The target is a Rieske (2Fe-2S) protein from an Omnitrophica bacterium.

Target sequence: MPEYIPVFDVQDLPEEGLKALEVNGRAILIGRVNHQLVAFLDRCPHAAKPLKIGKLRGTELKCAWHGWTFDVLTGKSVPDHPAFRLTQYPVKIEGSKVLIIPPEPPQTSSL

Starting minibinder sequence: LSARQRRLMRRFGRMFVRKYRKVRSRVRGKSPEEIDDLIFEEMSEEEKEEMRRENAGPALYHFVEQVKKNGLQ

Predicted structure:
């Protein structure tokens, strides 16, 4: 069963915006957008470039590279192309902590 | 296609064709993502900024899918 893990105190979560952190060796963007918690891989699904340097306007995060924009609530591109979606993670507040179901760690052995 | 995707294809389609023709000798065996990147890299900085301003990335990817499937139209 996937388990939530705590990642930081709710006091450190901005009222609006995203923070970058590393979880299990993966770069994650996490925060509040339009009063909703979001967490997703810091990786443009089209070209694998970091999203953290992009511009967030409302719910739409513009990638700095190839002209792709994603809605961070739905994970869909704007305009939508079904080949690419943000990789989203479940996120919640419990007590004083922000928790996510983390990405799987990178494989270190195949045998 | 959405109405917005059709508008982007009308606006950018000739430019996509021009860039594709410049890189055509290098597209054999490449994924749609790799071809998309080759075409984008042929753009001037002004053209790249226009792509970003218009959120035209999905239109370029659609163009690449069509060209791989059907050739130039």
């Amino acid at each position: 069963m996937p388990e939530y893990i705590p990642v930081f105190d709710v006091q450190d979560l901005p009222e609006e915006g995203l923070k970058a952190l590393e979880v299990n060796g993966r770069a994650i963007l996490i925060g509040r957008v339009n009063h909703q918690l979001v967490a997703f891989l810091d990786r443009c699904p089209h070209a694998a470039k970091p999203l953290k340097i992009g511009k967030l306007r409302g719910t739409e995060l513009k990638c700095a590279w190839h002209g792709w924009t994603f809605d961070v609530l739905t994970g869909k591109s704007v305009p939508d192309h079904p080949a690419f979606r943000l990789t989203q993670y479940p996120v919640k507040i419990e007590g004083s902590k922000v928790l996510i179901i983390p990405p799987e760690p990178p494989q270190t052995s195949s045998l | 296609l959405s109405a917005r995707q059709r508008r982007l294809m009308r606006r950018f389609g000739r430019m996509f064709v021009r860039k594709y023709r410049k890189v055509r000798s290098r597209v054999r065996g490449k994924s749609p993502e790799e071809i998309d990147d080759l075409i984008f890299e042929e753009m001037s900085e002004e053209e790249k900024e226009e792509m970003r301003r218009e959120n035209a990335g999905p239109a370029l990817y659609h163009f690449v899918e069509q060209v791989k499937k059907n050739g130039l139209q």

All structures and binding effects described here are computed, not measured.

What is the predicted effect of M to I at position 51, in the binder's third helix, on recognition of the target? Recognition suffers. M51 only grazes target G67, and the isoleucine candidate cannot be placed reliably on the target. So light a contact does not explain the loss, and M51 stays.

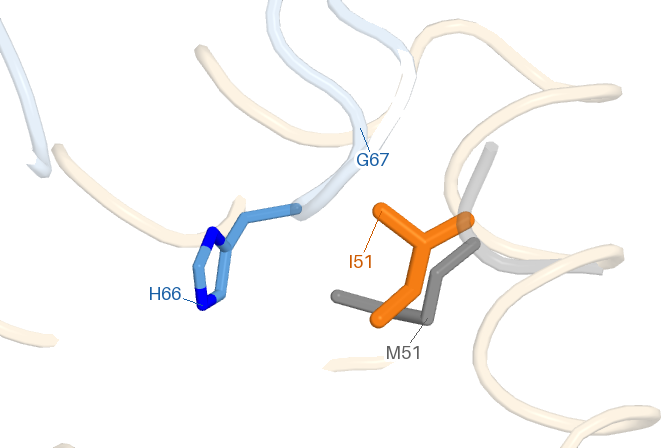
M to I at position 51 is overlaid on the earlier pose, with the old side chain gray, the new one orange, and target H66 and G67 blue. Here and below, any dashes link polar atoms that lie close in one sampled model; the text counts only contacts that most of the models share.

Does R to A at position 4, in the first helix, give better predicted affinity than the best design so far? Yes, and the edit is kept. R4 rests against target P79, which alanine only brushes, while binder R52 gains contact with target G67. Removing the long side chain may let the binder settle better elsewhere.

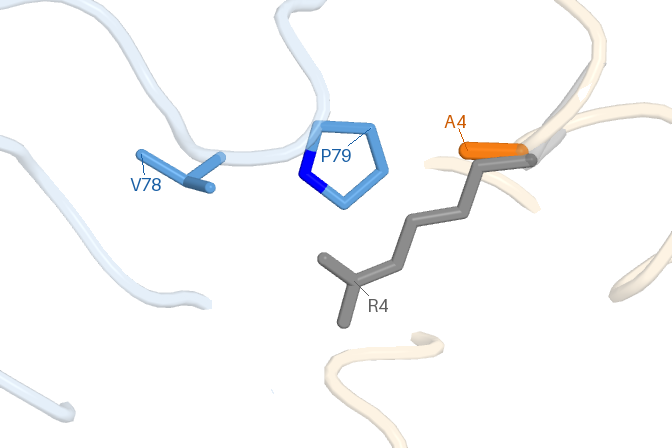
R to A at position 4 is shown with target V78 and P79.

Is a colleague right to expect that M to I at position 51, now alongside A4, weakens binding? Yes, predicted binding is poorer, and methionine stays. M51 skims target G67, and isoleucine skims both H66 and G67, but binder P58 loses contact with target P79. The branched side chain may shift how the helices sit.

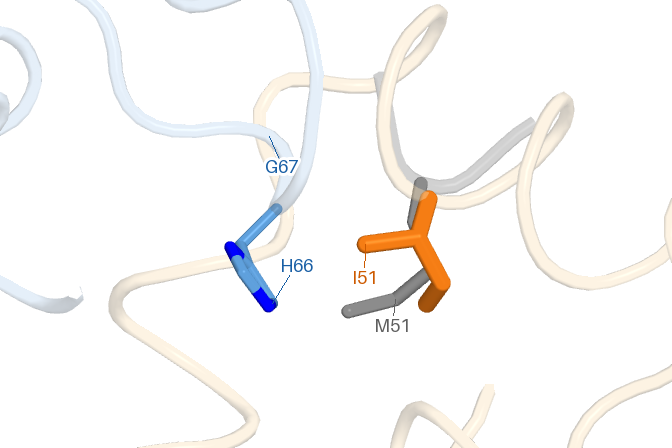
M to I at position 51 appears beside target H66 and G67.

Does R to A at position 52, in the third helix, weaken modelled binding? Yes, greatly, so R52 is retained. Its backbone hydrogen-bonds to target K62, while its side chain bonds to the backbone of target A64 and W65, and it also lies against G67. Alanine cannot supply those side-chain bonds, which probably explains why no dependable binding mode emerges.

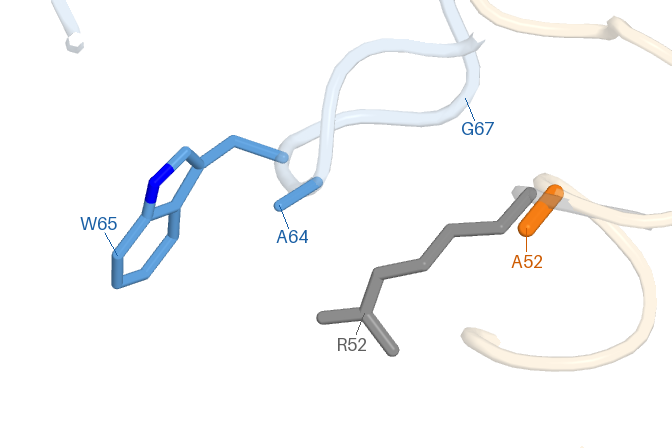
R to A at position 52 is shown with target A64, W65 and G67.

What would you expect from combining Q to L at position 5, R to E at position 24 and P to A at position 32? Predicted binding becomes much stronger, and all three edits carry forward. In the first helix, Q5 sits against target P79, whereas L5 only brushes P79 and D80, and binder L8 now meets P79. Position 24, in a loop, and position 32, in the second helix, make no lasting target contact before or after. Better nonpolar packing or a steadier helix could contribute, but no single edit can take the credit.

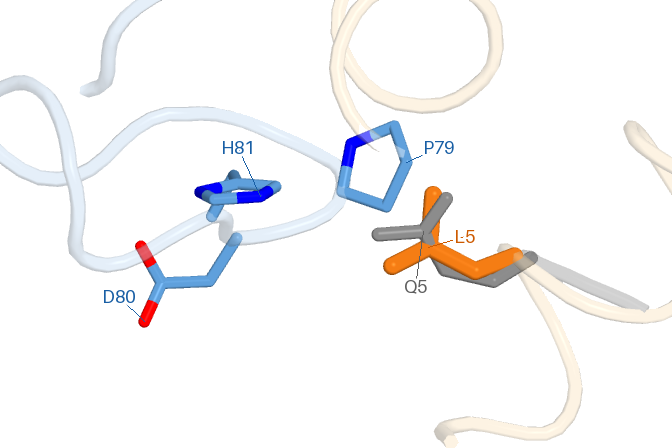
Q to L at position 5 is shown near target P79, D80 and H81.

How does modelled recognition respond to R to L at position 52, P to R at position 58 and Y to R at position 61? It suffers badly, and the candidate is dropped with no credible placement on the target. Besides removing the R52 side chain, it alters the fourth helix, where P58 nestles against target W68 and P79, and Y61 against W68, H81, A83 and F84. Arginines plausibly suit this largely nonpolar patch poorly, though the effects cannot be separated.

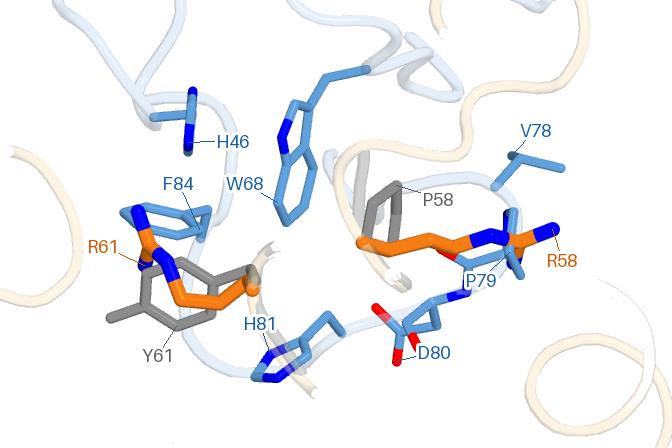
Y to R at position 61 and P to R at position 58 are overlaid on the earlier pose, near target W68, P79, H81 and F84.

Does D to T at position 36, in the second helix, improve computed affinity over the best design so far? No, it is far poorer, and D36 stays. Aspartate hydrogen-bonds to target H46, whereas threonine merely leans on it, and binder R52 also loses its packing against target W65. The histidine seems to prefer a carboxylate partner here.

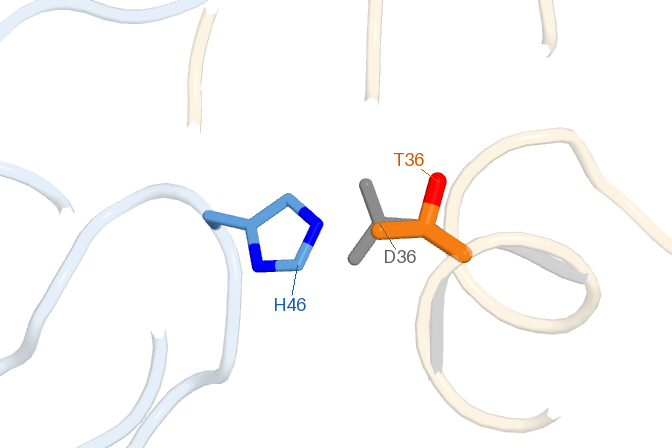
D to T at position 36 appears beside target H46.

A colleague expects P to Y at position 58 to weaken binding; do the predictions agree? Yes, by a large margin, so proline remains. P58 fits against target W68 and P79, while the tyrosine candidate finds no convincing fit. Its ring may be too bulky here, right beside the backbone hydrogen bonds from binder A56 and G57 to target G67.

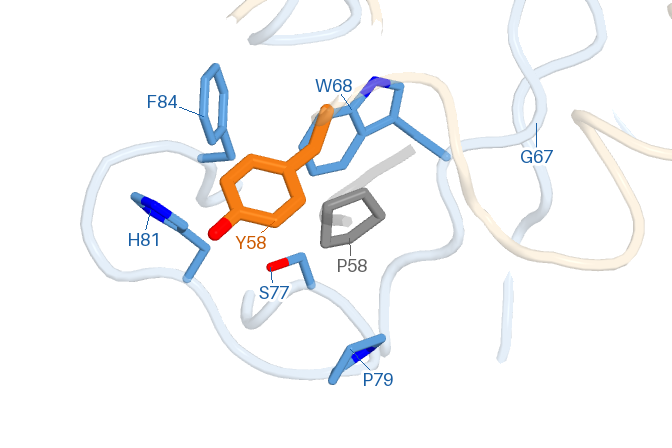
P to Y at position 58 is shown among target residues including G67, W68 and P79.

Do L to N at position 5, R to Q at position 52 and P to L at position 58 make a weaker predicted binder? Yes, much weaker, and none is kept. The light touch of L5 on target P79 and D80, the hydrogen bonds of R52 and the packing of P58 give way to an uncertain arrangement. The earlier single edits make positions 52 and 58 likely contributors, without isolating these replacements.

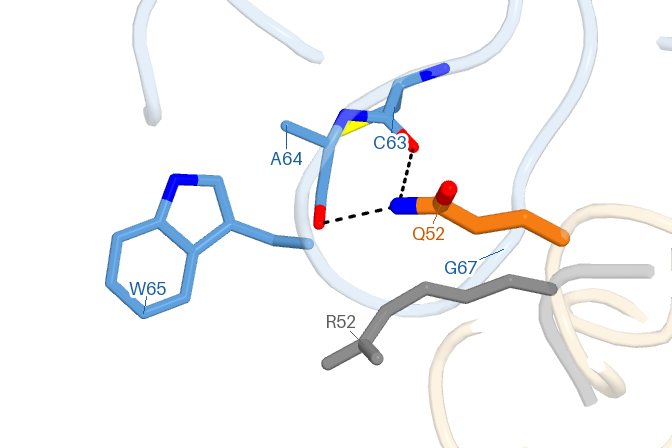
R to Q at position 52 is shown with target C63, A64, W65 and G67.

What, if anything, should M to D at position 51 do to binding? It is predicted to weaken it sharply, so M51 stays. Methionine now grazes target H66 and G67, and aspartate only H66. Next door, binder R52 loses its bond to the target A64 backbone and its packing against W65. A neighbouring negative charge may draw the arginine out of place.

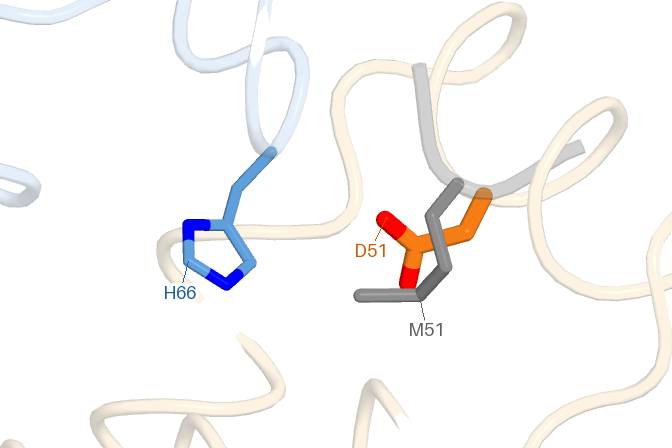
M to D at position 51 appears beside target H66.

How do F to R at position 40, R to A at position 53 and E to F at position 65 affect predicted recognition? It deteriorates severely, and the edits are discarded. F40, in the second helix, lies against target W65 and H66; R53, in the third, skims target K62; and E65, in the fourth, hydrogen-bonds to target H81. The candidate yields no trustworthy complex. Losing aromatic packing or the hydrogen bond could matter, but the blame cannot be apportioned.

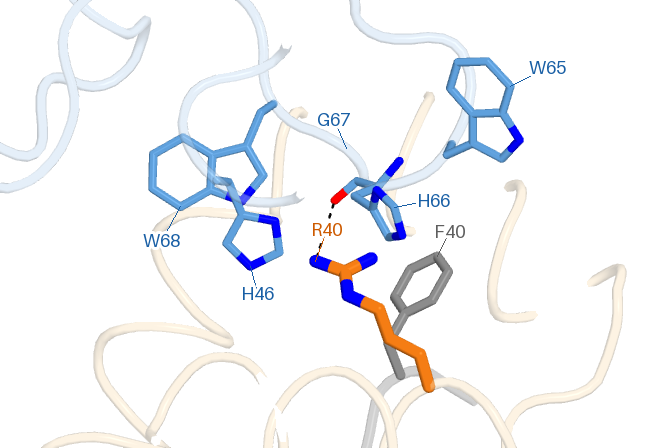
F to R at position 40 is shown among target residues including H46, W65 and H66.

Do D to V at position 36, N to V at position 55 and G to L at position 57 raise modelled affinity? No, it falls steeply, and the best design so far stands. D36 hydrogen-bonds to target H46, loop residue N55 to target K62 and T69, and G57, early in the fourth helix, to the target G67 backbone. The candidate has no reliable bound arrangement. Valine side chains cannot form such bonds, and leucine may crowd the close backbone approach, though none of these edits is tested alone.

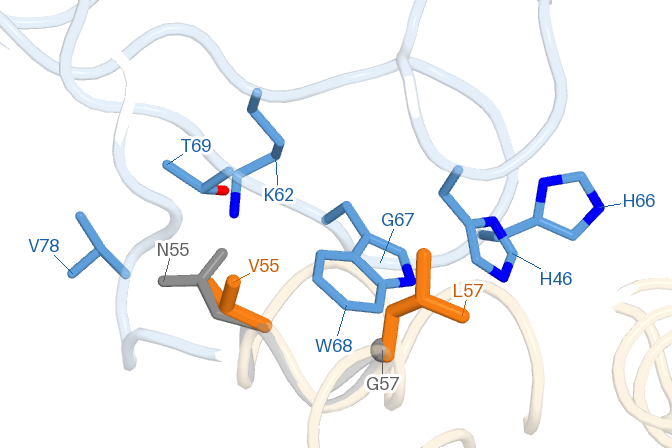
N to V at position 55 and G to L at position 57 are overlaid on the earlier pose, near target K62, G67 and T69.

Is it true, as a colleague suspects, that E to K at position 33, in the second helix, lowers predicted binding? No, it strengthens it, and this candidate becomes the best design so far. E33 hardly reaches target H46, whereas lysine lies along it and hydrogen-bonds to its backbone. Unlike glutamate, lysine can donate a side-chain hydrogen bond to a carbonyl, a likely source of the gain.

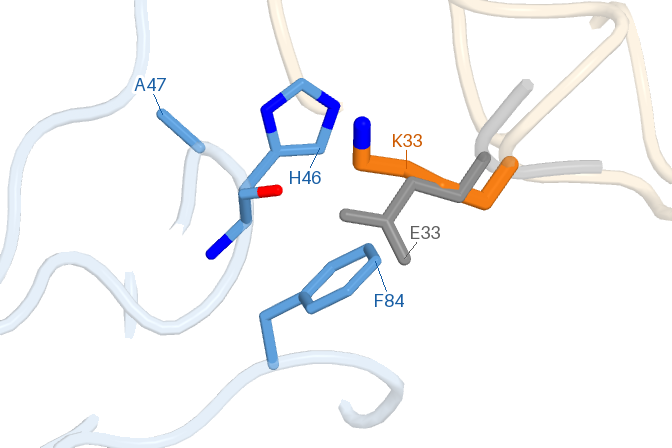
E to K at position 33 is shown with target H46, A47 and F84.

Does R to D at position 52 make the computed binding weaker? Yes, and arginine is retained. Aspartate keeps the backbone bond to target K62 and adds packing and a salt bridge with that lysine, but gives up the contacts with target A64, W65 and G67. The new charge pair apparently cannot replace arginine's hold on this loop.

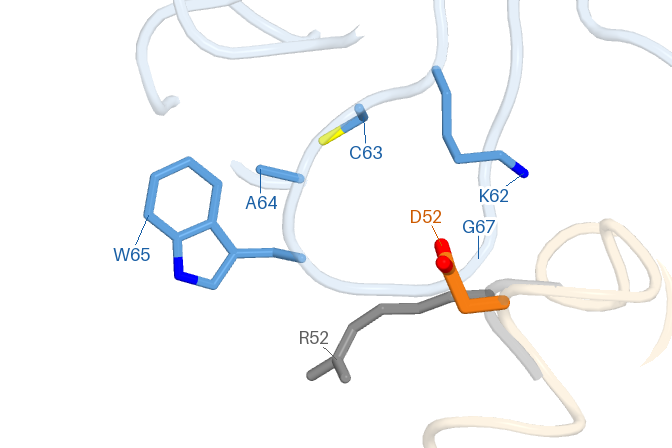
R to D at position 52 is shown with target K62, C63, A64, W65 and G67.

What would you expect K to A at position 33 to do to binding strength? The prediction is weaker binding, so K33 stays. Alanine loses the hydrogen bond and packing with target H46 and makes no persistent contact of its own. Binder F40 regains contact with target W65, evidently too little to compensate. This suggests that lysine contributes more than the mere removal of glutamate.

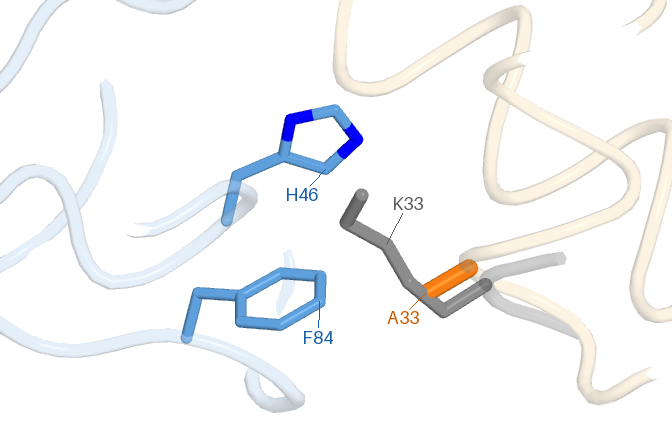
K to A at position 33 appears with target H46 and F84.

How does L to F at position 5 affect modelled recognition? It looks essentially the same, and L5 is kept. Leucine brushes target P79 and D80, while phenylalanine sits more fully against P79. Closer contact from this position seems to add little, perhaps because binder L8 already meets that proline.

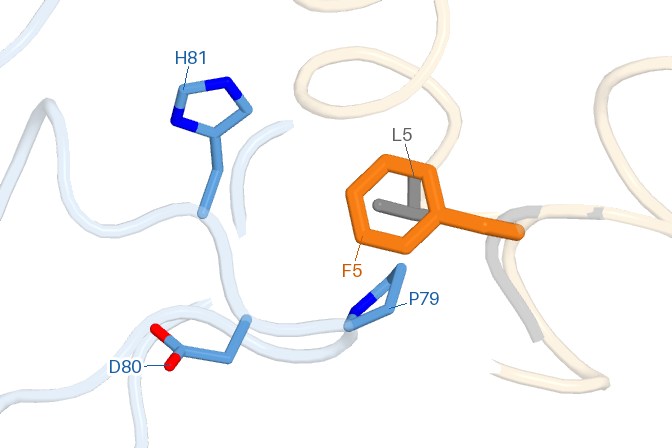
L to F at position 5 is shown near target P79, D80 and H81.

The best design overall carries A4, L5, E24, A32 and K33, and is predicted to bind far better than the starting design, with a confidently modelled interface.

Final sequence: LSAALRRLMRRFGRMFVRKYRKVESRVRGKSAKEIDDLIFEEMSEEEKEEMRRENAGPALYHFVEQVKKNGLQ

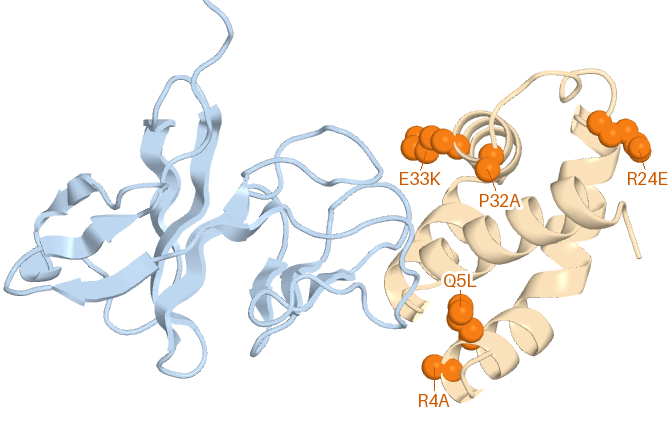
The whole final complex shows the target in pale blue and the binder in pale orange, with side chains that differ from the start as orange spheres.

The predictions favor a binder that hydrogen-bonds to the exposed backbone of the target loop from A64 to G67. Arginine at position 52 reaches target A64 and W65, the backbones of A56 and G57 pair with target G67, and N55 bonds to the nearby strand residues K62 and T69. Target H46 is best served by aspartate at position 36 and lysine at position 33. Around these polar contacts, compact P58 and aromatic Y61 cover the patch around target W68, F40 meets target H66, L8 meets target P79, and E65 bonds to target H81. Single edits support the choices at positions 33, 36, 52 and 58, while the others rest on modelled contacts and, for some, combined edits.

The predictions also favor small alanine over arginine at position 4 and methionine over isoleucine or aspartate at position 51, with leucine and phenylalanine about equal at position 5. They argue against shortening R52, putting a bulky ring at position 58, or giving up the hydrogen bonds to target H46.